Mutating an antibody Fv against a HicB family antitoxin

The target is a HicB family antitoxin from a type II toxin-antitoxin system in Desulfovibrionaceae, and the sequence here may be just one domain of the protein.

Target sequence: MRITIQMTQESDLVWRASALELPEVEARGESPQRAAQKVQALALRRLAERLEGDDFVPVLEDIAFDMPYFEPVAER

The binder is an antibody Fv, starting from these chains: VH: EVKLVESGGGLVQPGGSLSLSCAASGFTFSYYDMTWVRQPPGKALEWLALIDNGADDPTTEYSASVKGRFTISRDNSQSILYLQMNALRAEDSATYYCTRESPGSFPLDYWGQGTTLTVSS VL: DIQMTQSPASLSVSVGETVTITCRATKNIDDKLAWYQQKQGRSPQLLVYAASNLEDGVPSRFSGSGSGTQFSLRINSLQSEDFGNYYCQHNYGFRSTFGGGTKLEIK

Co-folded model of the target and the binder:
């Protein structure tokens, strides 16, 4: 399963990340790294819930995250 | 069952200090950002402070009305949220709610029953 | 900070009527708006998140709409248990603000 991470900077210290393939999987953090890590953790918890639930379908063979490019913070 | 139980409210004189606590159960506390909200008698809800779920250095934010006087903190091993309140004023008299923030779109999905602070001379 | 202007401040209506409560933000907050119900003497309860998503267990007569700066909560066919106070809240970024509230009273 491939999970596309989308990222938006809302302010200097507020980053928002979301997972395209998993509705309502969204997180925020004070850096792009922190937001990305939070959204990845939430996505994995959501997948675990699906595997444990009544709507379980095929066994997952792989999981991959497509991460967006985000600018280095070194220019500050 | 998700439960949030506040305690520590009471009567305090102006300029005094008080610490509130919120015991959390029924969910993995360390996975959630947590928030304090207050409501003066007969008045609107007021957002006060947030602490995120960072293990070592959680992000904290405060409303302008309490910044510098109040401190939010958490103990993930005991599943307790705290609010230290210093330099209390009459306008801080309110019911204080502990709330959980849902990680998806950040609503306050569970609320405690509240603990009441009265600041009077 | 982003301010939330909620209207009306109060309504007096009968069971069975349809009401609309509005909230306006001073800046674009996308869909980062929640609605809460608070009955007298009780803690608030989440009704709507992300502007239009109904929380589990909330009756379908409640609906939220809007995006950007203007939002509405609609209650169709009011029931006696719907009377109380209603609040909007933005959760755009880490800082948040509530609206001033709407008191919904039985006529």
């Amino acid at each position: 399963m491939r999970i596309t991470i989308q990222m938006t900077q809302e302010s200097d210290l507020v980053w928002r990340a979301s997972a395209l393939e998993l509705p309502e999987v969204e997180a925020r953090g004070e850096s792009p790294q922190r937001a990305a890590q939070k959204v990845q953790a939430l996505a994995l918890r959501r997948l675990a819930e699906r595997l444990e639930g009544d709507d379980f379908v095929p066994v997952l063979e792989d999981i991959a995250f497509d991460m967006p490019y985000f600018e280095p913070v070194a220019e500050r | 069952e998700v439960k949030l139980v506040e305690s520590g409210g009471g009567l305090v004189q102006p300029g005094g200090s008080l610490s509130l606590s919120c015991a959390a159960s029924g969910f993995t506390f360390s996975y959630y950002d947590m928030t304090w909200v207050r409501q003066p008698p007969g008045k609107a809800l007021e957002w006060l402070a947030l602490i995120d779920n960072g293990a070592d250095d959680p992000t904290t934010e405060y409303s302008a009305s309490v910044k510098g006087r109040f401190t939010i903190s958490r103990d993930n091993s005991q599943s307790i949220l705290y609010l230290q309140m210093n330099a209390l004023r009459a306008e801080d008299s309110a019911t204080y709610y502990c709330t959980r923030e849902s990680p998806g779109s950040f609503p306050l999905d569970y609320w405690g029953q509240g603990t009441t602070l009265t600041v009077s001379s | 900070d982003i301010q939330m202007t909620q209207s009306p401040a109060s309504l007096s209506v009968s069971v069975g009527e349809t009401v609309t409560i509005t909230c306006r933000a001073t800046k674009n907050i996308d869909d980062k708006l929640a609605w809460y119900q608070q009955k007298q003497g009780r803690s608030p309860q989440l009704l709507v998140y992300a502007a239009s998503n109904l929380e589990d267990g909330v009756p379908s007569r409640f609906s939220g709409s809007g995006s950007g700066t203007q939002f509405s909560l609609r209650i169709n066919s009011l029931q006696s248990e719907d009377f109380g106070n209603y609040y909007c809240q933005h959760n755009y970024g880490f800082r948040s603000t509530f609206g001033g509230g709407t008191k919904l009273e039985i006529k």

The site spans strand residues E10, V14, R16, E26, R28 and G29, loop residues L13, E24 and E30, and helical residues R34, Q37, K38, L42, R45 and R46. The helical part is rich in positive charge, while the strands and loops mix acids with arginines.

Binder residues carry H: or L: for the heavy or light chain, and target residues have no prefix. Numbering runs sequentially along each chain, without a standard antibody scheme. Every structure and binding change below is calculated by a model, and none is measured. Each variant is built on and compared with the baseline, meaning the best design up to that point.

1. H:E101->D, in CDR-H3, is predicted to diminish binding. The glutamate forms a salt bridge with R28, a strand arginine that also pairs with H:D33. Aspartate keeps the charge but is one methylene shorter, so it may struggle to reach the same partner. That is only an inference, because the model cannot place this variant reliably. The starting design remains the baseline.

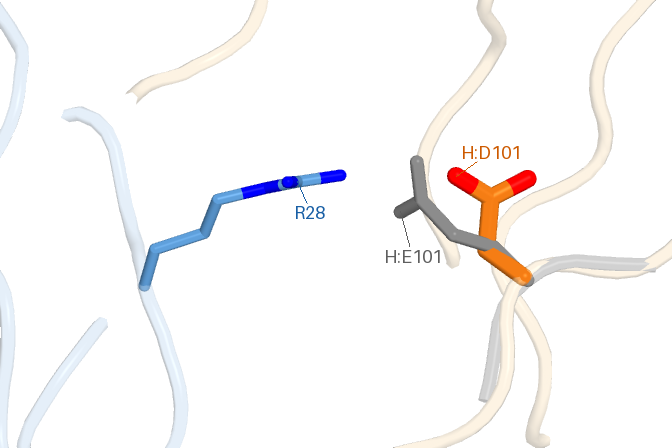
H:E101->D near target R28, with the variant laid onto the earlier pose, the old side chain in gray, the new one in orange and the target residue in blue. These views use one predicted model apiece and draw its polar contacts as dashes; only those that persist from model to model count as bonds in the text.

2. With H:D52->R, in CDR-H2, predicted binding is sharply reduced. The aspartate makes salt bridges to the helical residues R34 and K38. No trustworthy pose emerges for the arginine, but the likely problem is that it replaces an attraction with a bulky positive group facing a positive patch. H:D52 stays.

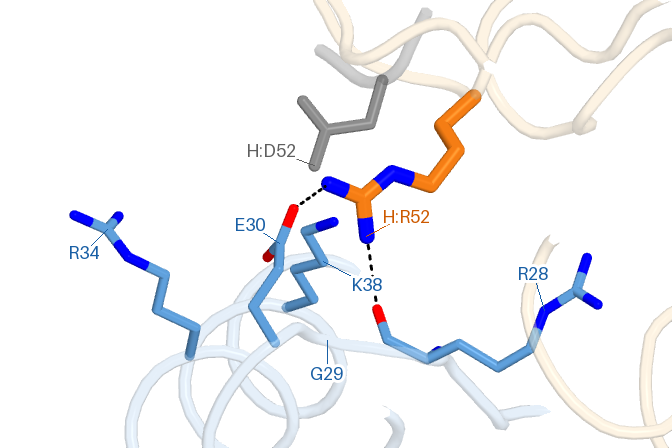
H:D52->R with target R28, G29, E30, R34 and K38.

3. H:P103->E and H:S105->G go into CDR-H3 together, and the predicted effect is positive. The proline rests against L42. Glutamate keeps that contact and adds salt bridges to R45 and R46, which makes chemical sense: its methylenes can lie against the leucine while its carboxylate meets the arginines. The serine has no persistent target contact, and the glycine only grazes R28. The new charge pairing is the more obvious explanation, but glycine could also help the loop adjust, and neither mutation is tested alone. Both enter the baseline.

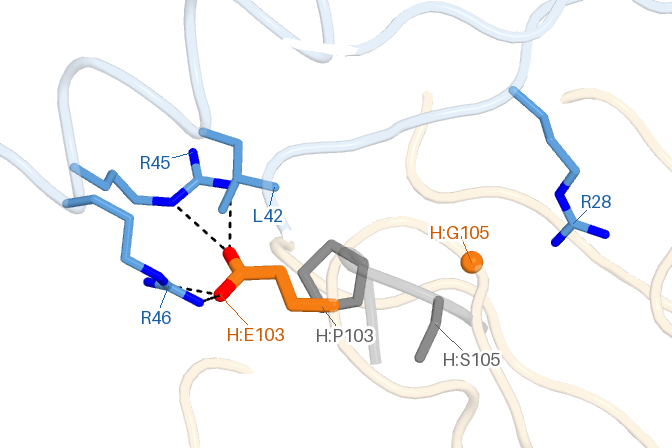
H:P103->E and H:S105->G with target R28, L42, R45 and R46.

4. For L:Y92->N, in CDR-L3, the predicted effect is strongly negative. The tyrosine lies against E10, offering a broad ring surface that a small polar amide cannot reproduce. Losing that surface may undermine this end of the interface, although the variant's pose is too uncertain to show what happens. The tyrosine is retained.

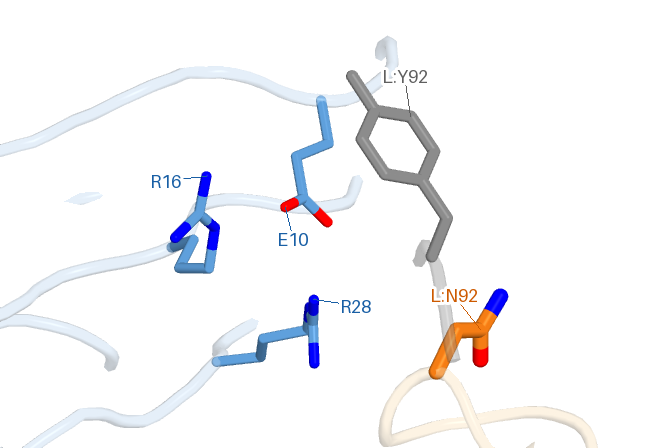
L:Y92->N with target E10, R16 and R28.

5. Combining H:E103->W with L:N91->T is predicted to diminish binding greatly. Tryptophan sits against L42 and R46, but it has no charge with which to keep the glutamate's salt bridges to R45 and R46. In CDR-L3, the asparagine's backbone hydrogen bond to R16 disappears, and the threonine merely brushes R28. Either change could be costly, and this variant cannot separate them. Neither is carried forward.

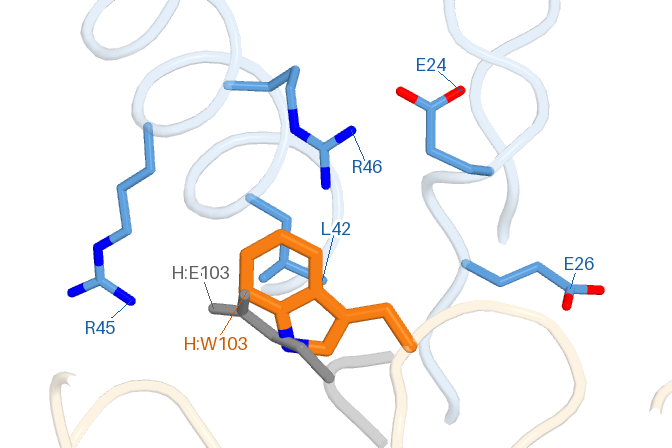
H:E103->W with target E24, E26, L42, R45 and R46.

6. H:E103->M on its own also leaves predicted binding much reduced. Methionine is flexible and hydrophobic, seemingly a fair partner for L42, yet it ends up against E24 instead. The contacts with L42, R45 and R46 go, as does the salt bridge from H:D52 to R34. Together with the tryptophan variant, this suggests that hydrophobic surface is a poor substitute for negative charge here. The baseline keeps H:E103.

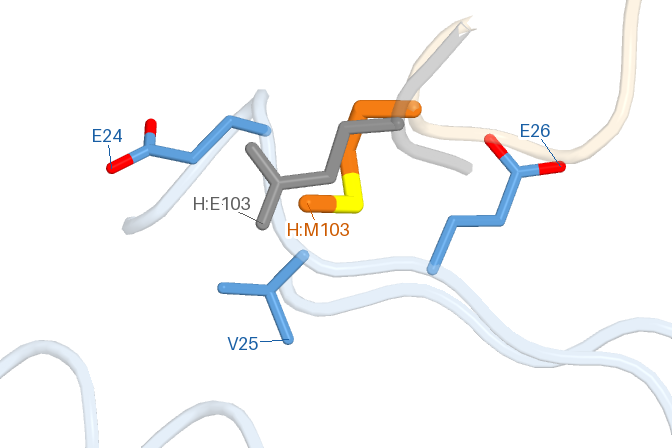
H:E103->M with target E24, V25 and E26, with the old binder laid onto the new pose.

7. When L:Y92->R is paired with L:G93->S, predicted binding is reduced. Arginine keeps the tyrosine's contact with E10 and adds a salt bridge to it, and H:D52 gains some packing with K38. However, the glycine's backbone hydrogen bonds to both E10 and R28, whereas the serine's reaches only R28. Glycine may permit a backbone shape that serine disfavors, or the aromatic ring may be worth more than the new charge pair. The blame cannot be assigned, and both mutations are dropped.

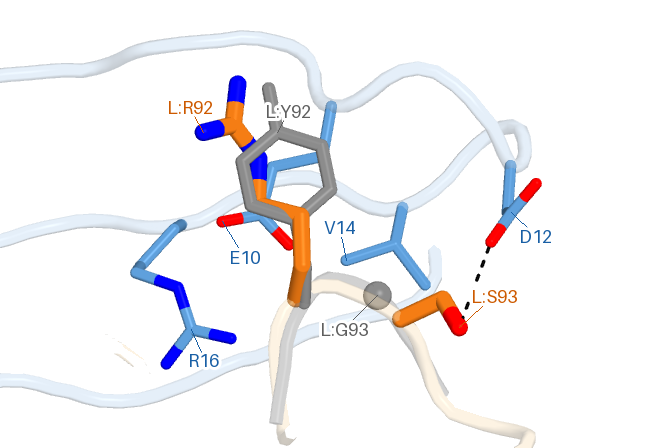
L:Y92->R and L:G93->S with target E10, D12, V14 and R16.

8. H:F106->K, in CDR-H3, has a negative predicted effect. In the current baseline the phenylalanine leans on E26, so a lysine might look like a natural salt bridge partner, but it makes no lasting target contact and the whole pose moves. H:Y31 leaves R45 for E24 and L42 and hydrogen bonds to E49, while H:D52 loses R34 and H:E103 loses its packing with L42. The ring probably helps seat the loop, so it stays.

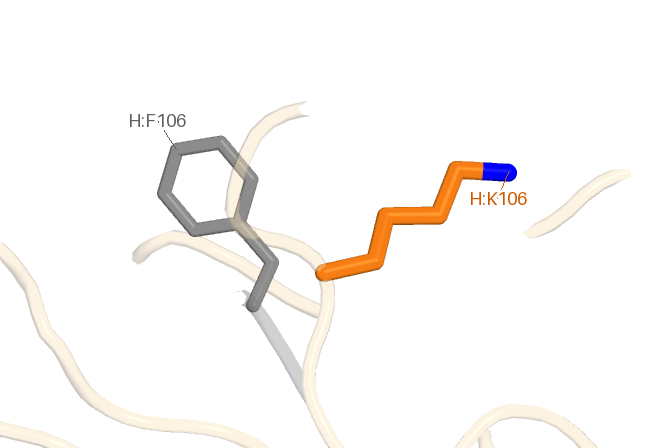
H:F106->K, with the old binder laid onto the new pose and no target residue close enough to be drawn.

9. L:K32->N, in CDR-L1, is predicted to diminish binding. The lysine forms a salt bridge with E26 and lies along R16, despite their like charges. Asparagine removes that potential repulsion, but it also gives up the salt bridge and makes only glancing contact with E10 and R16. Elsewhere, H:D33 loses its bridge to R28 and H:F106 comes away from E26. The lysine seems to contribute more than its awkward neighbor costs, and it is kept.

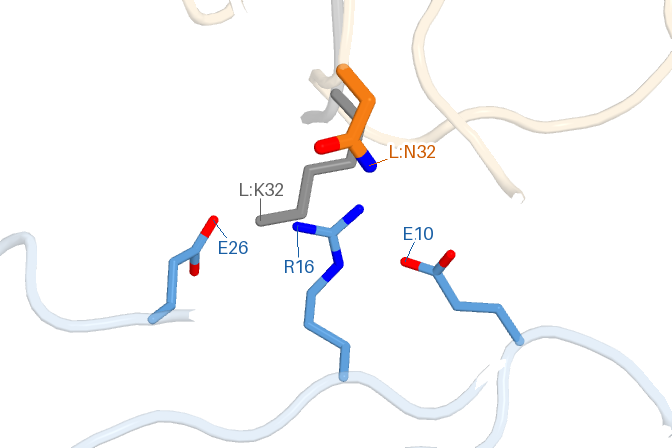
L:K32->N with target E10, R16 and E26.

10. With H:T59->K, in CDR-H2, predicted binding is essentially unchanged. Threonine sits against E30 and hydrogen bonds to it. Lysine keeps the packing and trades the hydrogen bond for a salt bridge. A charge pair is not automatically an upgrade, perhaps because ordering a long side chain and stripping its water offsets the attraction. The baseline keeps threonine.

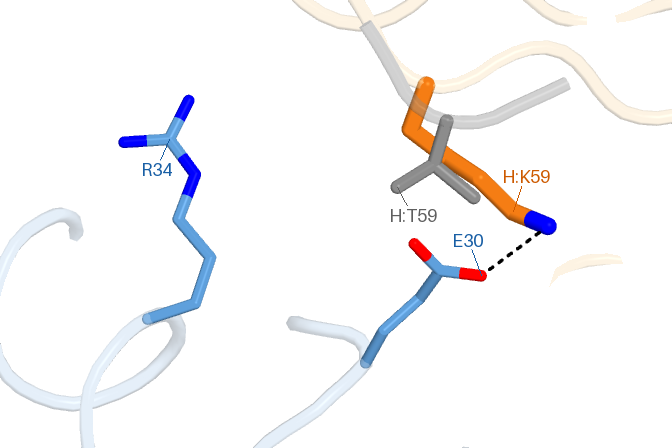
H:T59->K with target E30 and R34.

11. The predicted effect of L:K32->R is negative. Arginine reproduces the lysine's contacts, bridging to E26 and lying beside the like-charged R16. The only visible loss is the contact between H:F106 and E26, so the contacts explain little of this result. The larger guanidinium group may simply fit less well. With asparagine also falling short, lysine remains in place.

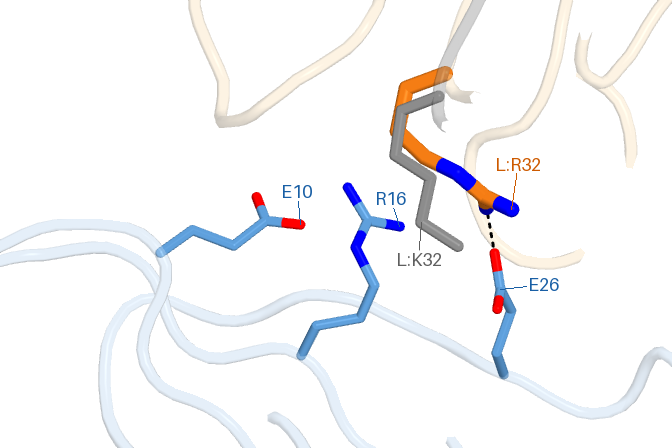
L:K32->R with target E10, R16 and E26.

12. H:P58->D together with H:E103->D is predicted to diminish binding. The CDR-H2 proline only skims R34, and its replacement finds no stable partner on the target. At H:103, aspartate keeps the L42 contact and the salt bridge to R46 but not the one to R45. Shorter reach is a plausible cause, though the added charge at H:58 could contribute. Neither mutation is adopted.

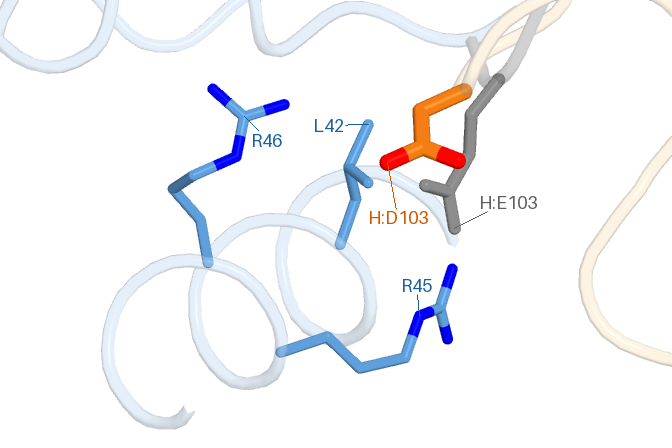
H:E103->D with target L42, R45 and R46.

13. H:P58->A leaves predicted binding about the same. The faint contact with R34 disappears, L:D30 gains a salt bridge to R16, and L:F94 loses contact with E30. The proline itself therefore looks dispensable. That points toward H:E103->D as the trouble in the previous variant without proving it, since alanine and aspartate need not behave alike at H:58. The baseline is unchanged.

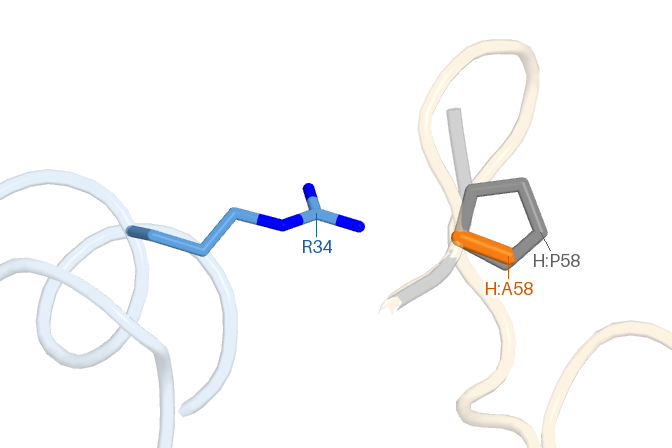
H:P58->A with target R34.

14. H:G54->W, in CDR-H2, is predicted to boost binding. Glycine makes only marginal contact with R34, whereas tryptophan spreads across R34, Q37 and K38. These residues have polar tips, but their aliphatic stems offer a good surface for an indole ring. H:D57 also gains a backbone hydrogen bond to R34, while H:D52 loses its salt bridge to that residue. The added packing and hydrogen bond apparently outweigh the loss, and the tryptophan joins the baseline.

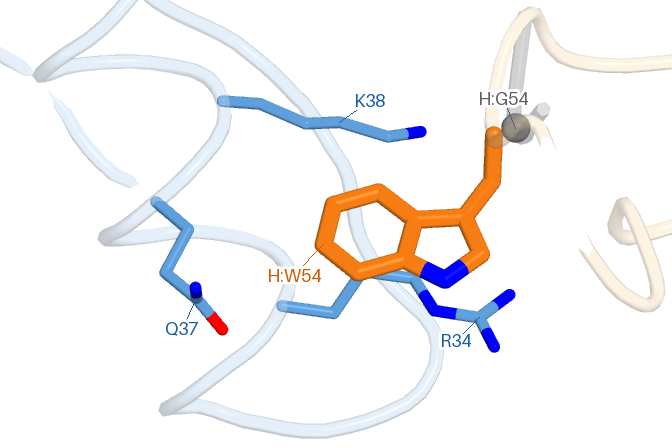
H:G54->W with target R34, Q37 and K38.

15. For H:Y31->H, in CDR-H1, predicted binding is effectively unchanged. Histidine lies against R45 just as tyrosine does, suggesting that either flat ring will serve. Nearby, H:D57 moves close to the like-charged E30 and H:T59 loses its packing with E30, with no clear net consequence. Tyrosine stays.

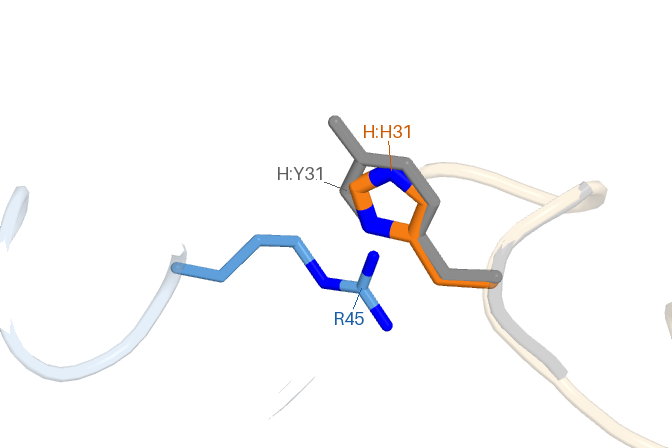
H:Y31->H with target R45.

The best design overall is variant 14, which carries H:G54->W, H:P103->E and H:S105->G. Its predicted binding is much improved over the start, although confidence in the modelled interface is only moderate.

Final sequences: VH: EVKLVESGGGLVQPGGSLSLSCAASGFTFSYYDMTWVRQPPGKALEWLALIDNWADDPTTEYSASVKGRFTISRDNSQSILYLQMNALRAEDSATYYCTRESEGGFPLDYWGQGTTLTVSS VL: DIQMTQSPASLSVSVGETVTITCRATKNIDDKLAWYQQKQGRSPQLLVYAASNLEDGVPSRFSGSGSGTQFSLRINSLQSEDFGNYYCQHNYGFRSTFGGGTKLEIK

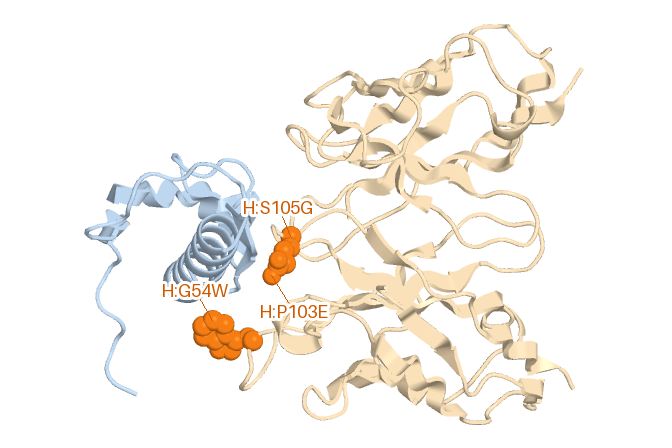
The final complex, with the target in pale blue, the binder in pale orange and the side chains that differ from the start as orange spheres.

So what does this target want? The predictions favor acids facing its basic residues: H:D52 at K38, H:D33 and H:E101 at R28, and H:E103 beside L42 and R46. The bridge from H:E103 to R45 is absent in the final model, so it may be optional. Glutamate is preferred to aspartate at H:101, and probably at H:103.

They also favor aromatic surface, with H:W54 across R34, Q37 and K38, L:Y92 against E10, and H:F106 apparently steadying CDR-H3. L:F94 covers V14, R28 and G29, though it is never varied. Lysine is the best residue tried at L:32, opposite E26, and L:G93 supplies backbone hydrogen bonds to E10 and R28. H:31, H:58 and H:59 tolerate histidine, alanine and lysine respectively, without predicted gain.

The changes the predictions argue against are a positive charge at H:52, a hydrophobic replacement for H:E103, and giving up the rings at L:92 or H:106, even when a charged substitute looks well matched to a nearby acid.